# Reshaping a nanobody against a sigma-70 region 4 protein

The binder, a nanobody, covers a largely helical surface of the RNA polymerase sigma-70 region 4 domain-containing protein from Negativicoccus succinicivorans. Here leucines and a tryptophan lie among polar and charged side chains.

Target sequence: MIKCNRQARAELEGLREMNARIDALIMDREKLAARATSLARPLSEPVSGTRQSDIANAAAKLVDMGREIDRTIDEYYERKDQILEKINALSDARYRLLLSWYYVQTERLTLEEVADKMGYHHQSLRRLHVLALDAYQKKHFS

Starting binder: QVQLVETGGGLVQPGGSLRLSCTASGFTLSSDDTTWYRQAPGKQRELVAVIMKERNIPNYTDSVRGRFTISRDNTKNMVYLQMNSLKPEDTAVYYCNVFSSTSWGQGTQVTVSS

In silico complex, binder last:
């Protein structure tokens, strides 16, 4: 029987997406900080009022982005802890390990890379992945 | 680069016990998941046990569950594999590694004579 595991997929992929979002926010903030530093450097000619406004706007955005990063990290940690608890409630050790390594680790791996680390052939790991999601769905959403 | 050292292997009779140790230089083992693998001659390296960095949760392959125990001592920066009720099928070179590393140590030979 093919069971829909859409809720399990959504919850677990949501954690991966949140981790990727944190990385993206940090990178975007770093780029803005570098641009703001360049705008603030002394020049041999007078700086226009537009440049001063741009510097002020960049500083305000850096503060806002820092707060968003902090809030998103806090939410990520809370969600990660909840998801790990649900993963560890599964009875099959292969399911627990696969879901932890694929969805919870901060390093974003492909399923093939997880298969290599677990010692599985690619096709066997794809089948195991479906089984792990089905078990998670059955345990936590049925 | 993570450098891993496995120790504690040896020759043992069926039903015997061994305790393997994993240490690392330049790396704190509690910062990552630590996995014991084994490789028998002519076979692919297979996962045996994992101790997760979060809450030290252990995971075991079915063939060793109930016989092997993975544990961590953070004060010594060591991970252990206690192997009880050893069988000839457990004969292999045992390796430890961490999730973030692709480098391998020398391993430690475990031989269970039939």
């Amino acid at each position: 029987m093919i069971k829909c595991n859409r809720q399990a997929r959504a919850e677990l992929e949501g954690l991966r997406e949140m981790n990727a979002r944190i990385d993206a926010l940090i990178m975007d903030r770093e780029k803005l900080a570098a641009r703001a530093t360049s705008l603030a450097r002394p020049l041999s000619e007078p700086v226009s009022g537009t440049r001063q406004s741009d510097i002020a706007n960049a500083a305000a955005k850096l503060v806002d982005m820092g707060r968003e990063i902090d809030r998103t990290i806090d939410e990520y940690y809370e969600r990660k802890d909840q998801i790990l608890e649900k993963i560890n409630a599964l009875s099959d050790a292969r399911y627990r390990l696969l879901l932890s390594w694929y969805y919870v680790q901060t390093e974003r791996l492909t399923l093939e890379e997880v298969a290599d680390k677990m010692g599985y052939h690619h096709q066997s790991l794809r089948r195991l992945h479906v089984l792990a999601l089905d078990a998670y769905q059955k345990k936590h959403f049925s | 680069q993570v450098q891993l050292v496995e120790t504690g292997g040896g020759l043992v009779q069926p039903g015997g016990s061994l305790r393997l140790s994993c240490t690392a230089s330049g790396f704190t083992l509690s910062s990552d998941d630590t996995t014991w693998y084994r490789q028998a001659p002519g076979k692919q390296r297979e996962l045996v046990a994992v101790i997760m960095k979060e809450r030290n949760i252990p995971n075991y392959t079915d063939s060793v569950r109930g016989r092997f125990t993975i544990s961590r001592d953070n004060t010594k920066n060591m991970v252990y594999l206690q192997m009880n009720s050893l069988k000839p099928e457990d004969t292999a070179v045992y390796y430890c590694n961490v999730f973030s590393s692709t480098s391998w140590g020398q391993g430690t030979q475990v031989t269970v004579s039939s």

All structures and binding changes below are computed predictions, not measurements. Each round makes swaps in the template, the best design so far. Numbering runs sequentially along each chain, without an antibody scheme, and residues are the binder's unless assigned to the target.

## Round 1

Does D32A + I57L push affinity up or down?

Prediction: Down. In CDR2, I57 rests against target N88, which the differently branched leucine only grazes. In CDR1, alanine gives up a faint contact with target Q105. Either loss could contribute.

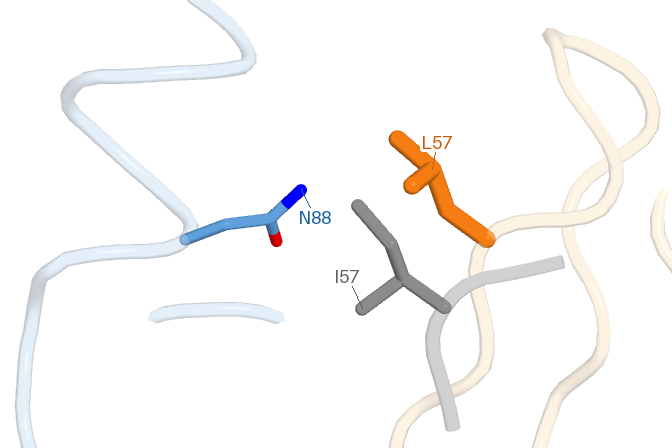
I57L beside target N88, with the old side chain gray, the new one orange and target residues blue. In every panel, a dashed line is a polar contact in that particular model; the text counts only contacts that most of the models share.

## Round 2

Does D32S + T35R + F99Y damage binding?

Prediction: It does, severely. F99 in CDR3 nestles among target W101, Q105, L109 and K117, while D32 and T35 skim target Q105 and W101, respectively. The variant cannot be placed reliably, so crowding by arginine or the added hydroxyl is only a possibility.

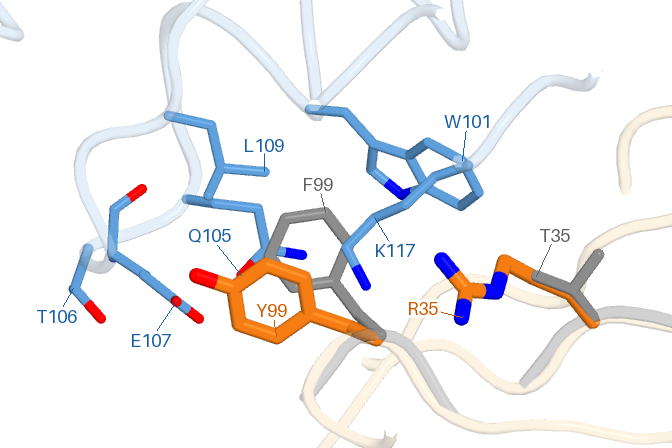
F99Y and T35R overlaid on the template's pose, near target W101, Q105, L109 and K117.

## Round 3

Would E54M + F99L be expected to raise or lower binding?

Prediction: Lower it greatly, most likely. Methionine cannot keep the salt bridge from E54 in CDR2 to target K80, and leucine offers the patch around target W101 less surface than phenylalanine. No dependable complex emerges to show which matters.

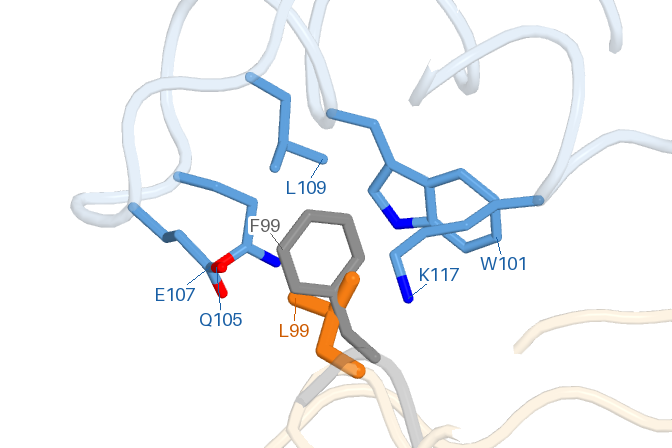
F99L overlaid on the template's pose, near target W101, Q105, L109 and K117.

## Round 4

Does D32T + R55H + N59Y hurt or help binding?

Prediction: It helps. In CDR2, N59's hydrogen bond to target R96 gives way to a tyrosine lying across target A93, R94 and L97, plausibly burying more nonpolar surface. R55H trades a salt bridge with target D81 for packing and a hydrogen bond at target N88. T32 makes no lasting contact, but T35 settles against target W101. All three swaps enter the template, their separate effects unknown.

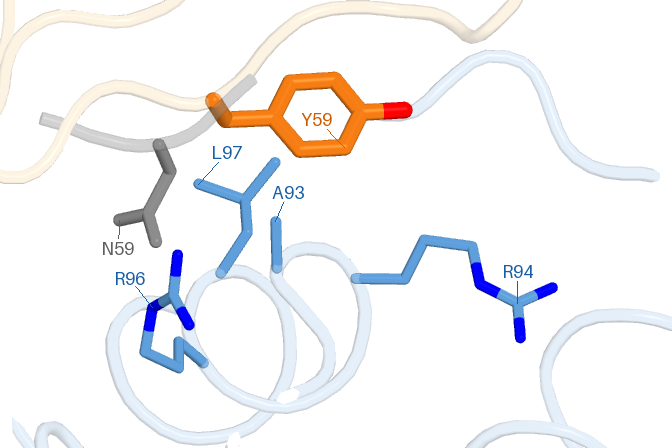
N59Y beside target A93, R94, R96 and L97.

## Round 5

Which way does M52Y + Y59R move affinity?

Prediction: Sharply down. Both M52 in CDR2 and Y59 cover target L97. A bulkier ring and a new charge may suit that leucine poorly, especially with target arginines nearby, but the variant's placement is uncertain.

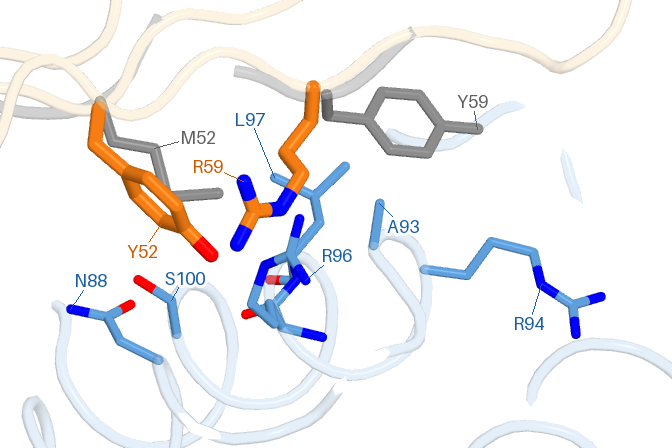
M52Y and Y59R overlaid on the template's pose, near target R94, R96 and L97.

## Round 6

Is E54F + F99I harmful to binding?

Prediction: It isn't; binding improves. F54 gives up the salt bridge but lies against target K80, L84 and V104, whose hydrocarbon portions can accommodate a ring. I99 keeps phenylalanine's packing partners and its backbone hydrogen bond to target K117, while M52 gains contact with target S100. Both swaps carry forward.

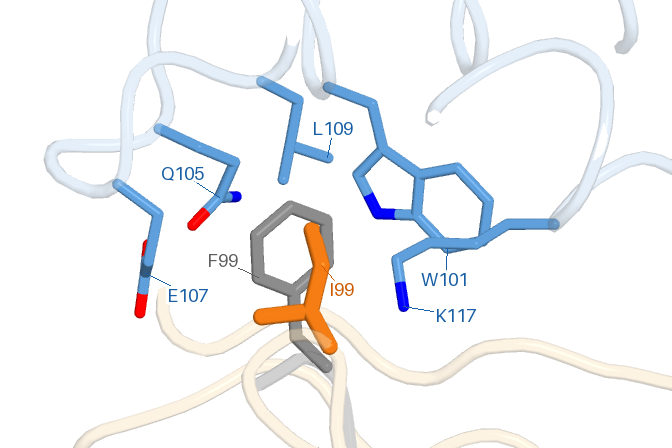
F99I among target W101, Q105, L109 and K117.

## Round 7

Relative to the template, should F54Y + Y59S raise or lower binding?

Prediction: Lower it, probably by a lot. Serine removes the ring covering target A93, R94 and L97, while tyrosine adds a hydroxyl near target K80 and L84. Lost coverage is a plausible cause, though no trustworthy arrangement is found.

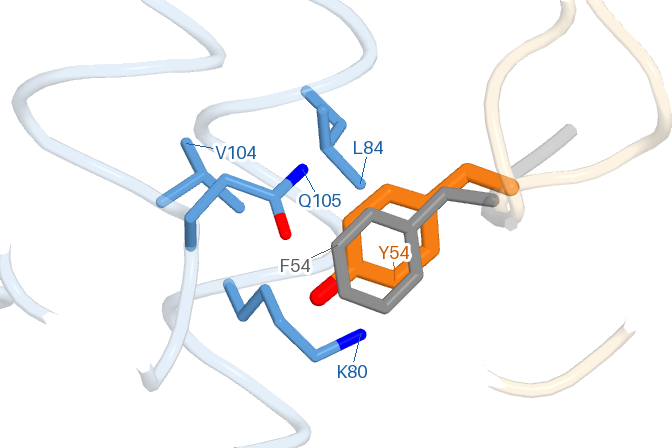
F54Y overlaid on the template's pose, near target K80, L84 and V104.

## Round 8

Is binding helped or hurt by F54Y + N56I + Y59Q?

Prediction: Badly hurt. Y54 keeps its neighbors and adds a hydrogen bond to target K80, and position 56 in CDR2, previously unengaged, reaches target L84. However, Q59 retains only target L97, and T35 slips off target W101. The losses apparently outweigh the gains.

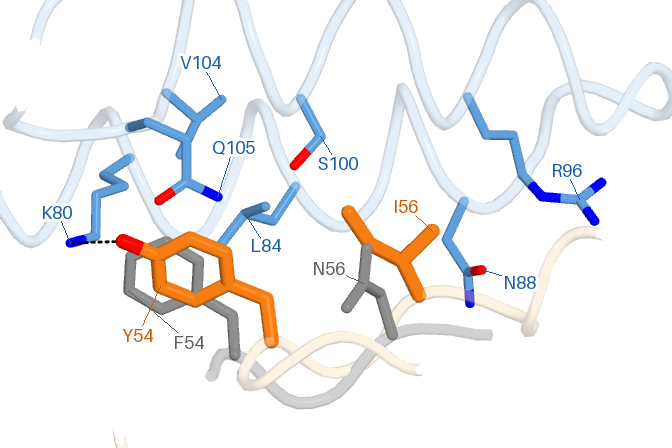
F54Y and N56I near target K80, L84, N88 and V104.

## Round 9

Does Y59F + I99V send affinity up or down?

Prediction: Far down. Without the hydroxyl, F59 loses target R94. One carbon smaller, V99 loses its packing against target L109 and K117, although the backbone hydrogen bond survives. M52 and F54 also part from target S100 and V104, respectively, suggesting that small trims can loosen a wider area.

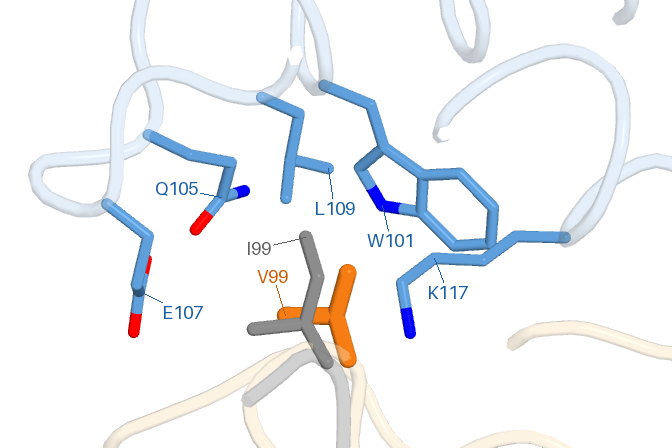
I99V near target W101, Q105, L109 and K117.

## Round 10

Does N56G + I99F impair binding?

Prediction: It does; binding suffers. Phenylalanine keeps isoleucine's contacts and adds target E107, while G56 brushes target N88 and M52 leaves target S100. These contacts do not clearly explain the decline; glycine may make CDR2 too flexible.

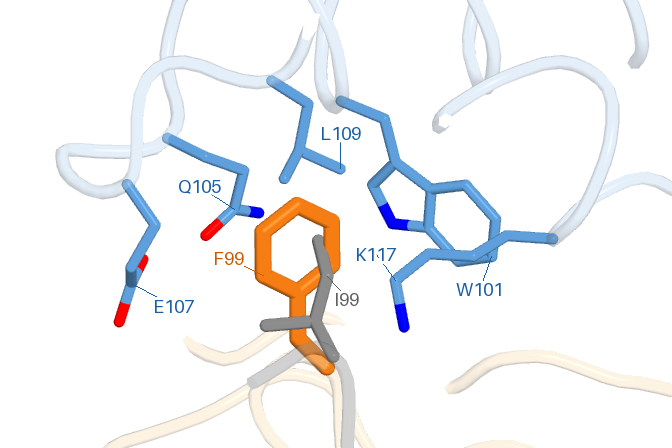
I99F among target W101, Q105, E107, L109 and K117.

## Round 11

Would binding rise or fall with V50F + N56V?

Prediction: Fall steeply, most likely. V50 in CDR2 fits against target L97 and W101, where a ring may lack room, whereas N56 has no regular partner. The modelled complex is too uncertain to confirm a clash.

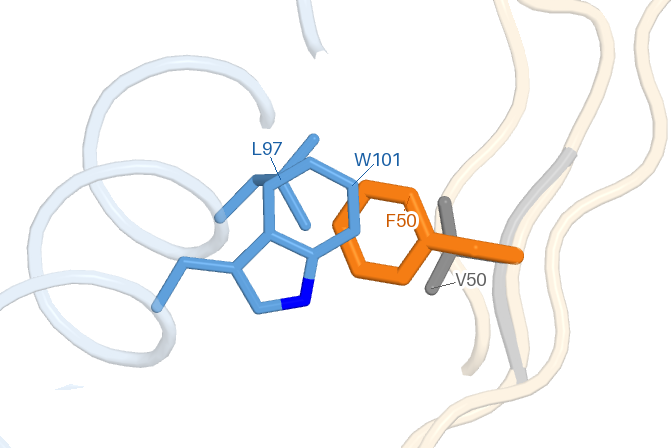
V50F overlaid on the template's pose, beside target L97 and W101.

## Round 12

Does F54L + I99N help or hurt binding?

Prediction: It hurts greatly. L54 keeps target K80 but loses target L84 and V104. N99 hydrogen-bonds to target Q105, yet forfeits isoleucine's packing and backbone bond. T35 also leaves target W101. New contacts from framework L47 to target W101 and from H55 to target L84 seem insufficient compensation.

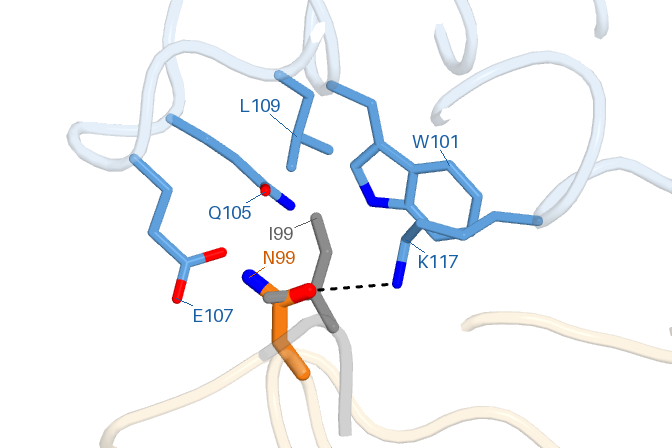
I99N near target W101, Q105, L109 and K117.

## Round 13

Will D33L + I57K + S100K drive affinity up or down?

Prediction: Down, by a wide margin. Leucine cannot reproduce the hydrogen bonds from D33 in CDR1 to target W101 and Q105. K57 brings positive charge to a position facing target R96, while the binder's S100 in CDR3 had only grazed target E107. Without a reliable structure, lost bonds and repulsion remain conjectures.

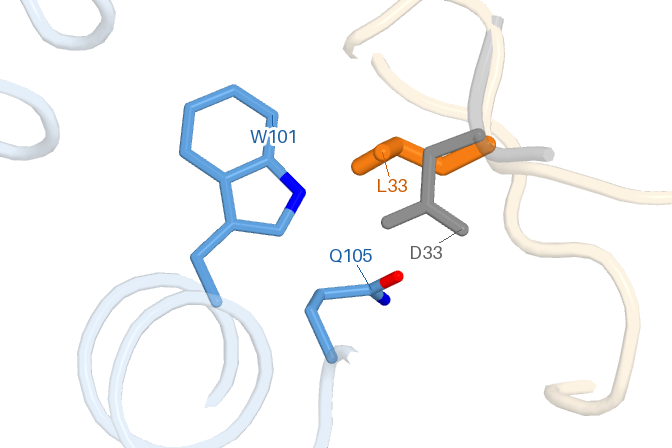
D33L overlaid on the template's pose, beside target W101 and Q105.

## Round 14

Does V50D + N56T weaken binding?

Prediction: It does, drastically. Aspartate puts a charge where valine meets target L97 and W101, and burying a charge is generally costly. N56 has no lasting contact to lose, but it changes too, and the variant's position is unresolved.

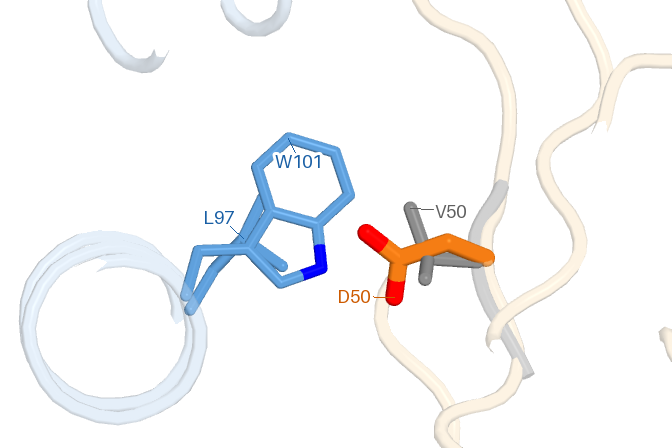
V50D overlaid on the template's pose, beside target L97 and W101.

## Round 15

Is H55I + I57D likely to raise or lower binding?

Prediction: Raise it, most likely. H55 by now only skims target N88, whereas isoleucine tucks against target I87, N88, R96 and S100. The backbones of F54 and N56 gain hydrogen bonds to target N88, suggesting a better-seated loop, and framework Y37 leans on target K117. In exchange, position 57 keeps just a faint contact with target R96, D33 loses its bond to target Q105, and M52 leaves target S100. Both swaps join the template.

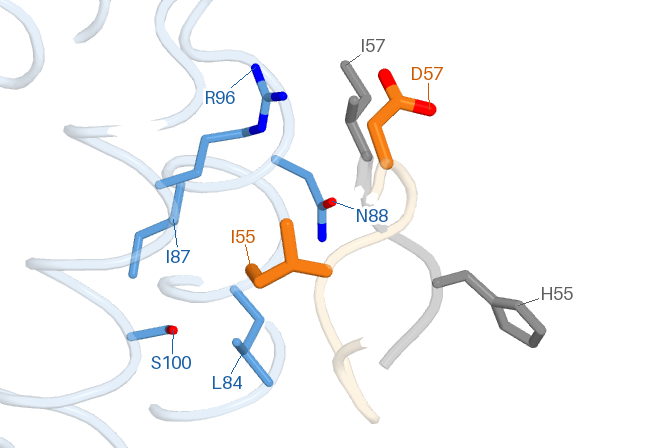
H55I and I57D near target I87, N88, R96 and S100, with the old binder overlaid on the new pose.

## Round 16

Does I55L + Y59I + I99T hurt or help binding?

Prediction: It hurts severely. L55 disengages despite matching isoleucine's size, I59 misses target R94, and T99 keeps only the backbone bond to target K117. Packing by T35, Y37 and F54 also diminishes, consistent with a poorer fit throughout.

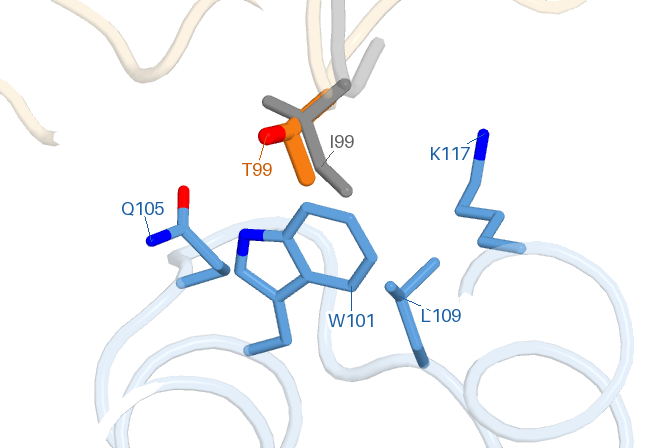
I99T near target W101, Q105, L109 and K117.

## What the target wants

The best design comes from round 15 and is predicted to bind far better than the start, with a confidently modelled interface. It carries D32T + E54F + R55I + I57D + N59Y + F99I.

Final binder: QVQLVETGGGLVQPGGSLRLSCTASGFTLSSTDTTWYRQAPGKQRELVAVIMKFINDPYYTDSVRGRFTISRDNTKNMVYLQMNSLKPEDTAVYYCNVISSTSWGQGTQVTVSS

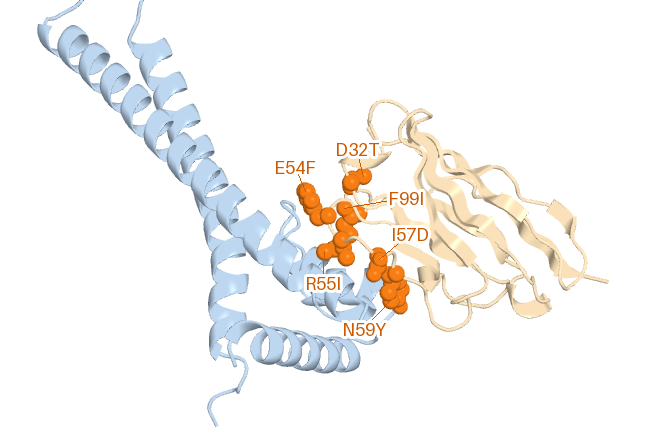
The final complex, with the target pale blue, the binder pale orange and side chains that differ from the start as orange spheres.

Because swaps always come in groups, individual preferences are inferences. The predictions favor closely fitted, largely nonpolar side chains: phenylalanine at 54 against target K80 and L84, isoleucine at 55 beside target I87 and N88, tyrosine at 59 across target A93, R94 and L97, and isoleucine at 99 among target W101, Q105, L109 and K117. Compact T35 and V50, with flexible M52, cover the patch formed by target L97 and W101. Hydrogen bonds link D33 to target W101, the CDR2 backbone to target N88, and Y37 and the I99 backbone to target K117.

The predictions disfavor combinations that put bulk or charge at 35 or 50, enlarge 52, remove D33's polar group, replace Y59, or make 99 smaller or polar. They can tolerate a lost salt bridge when snug packing takes its place.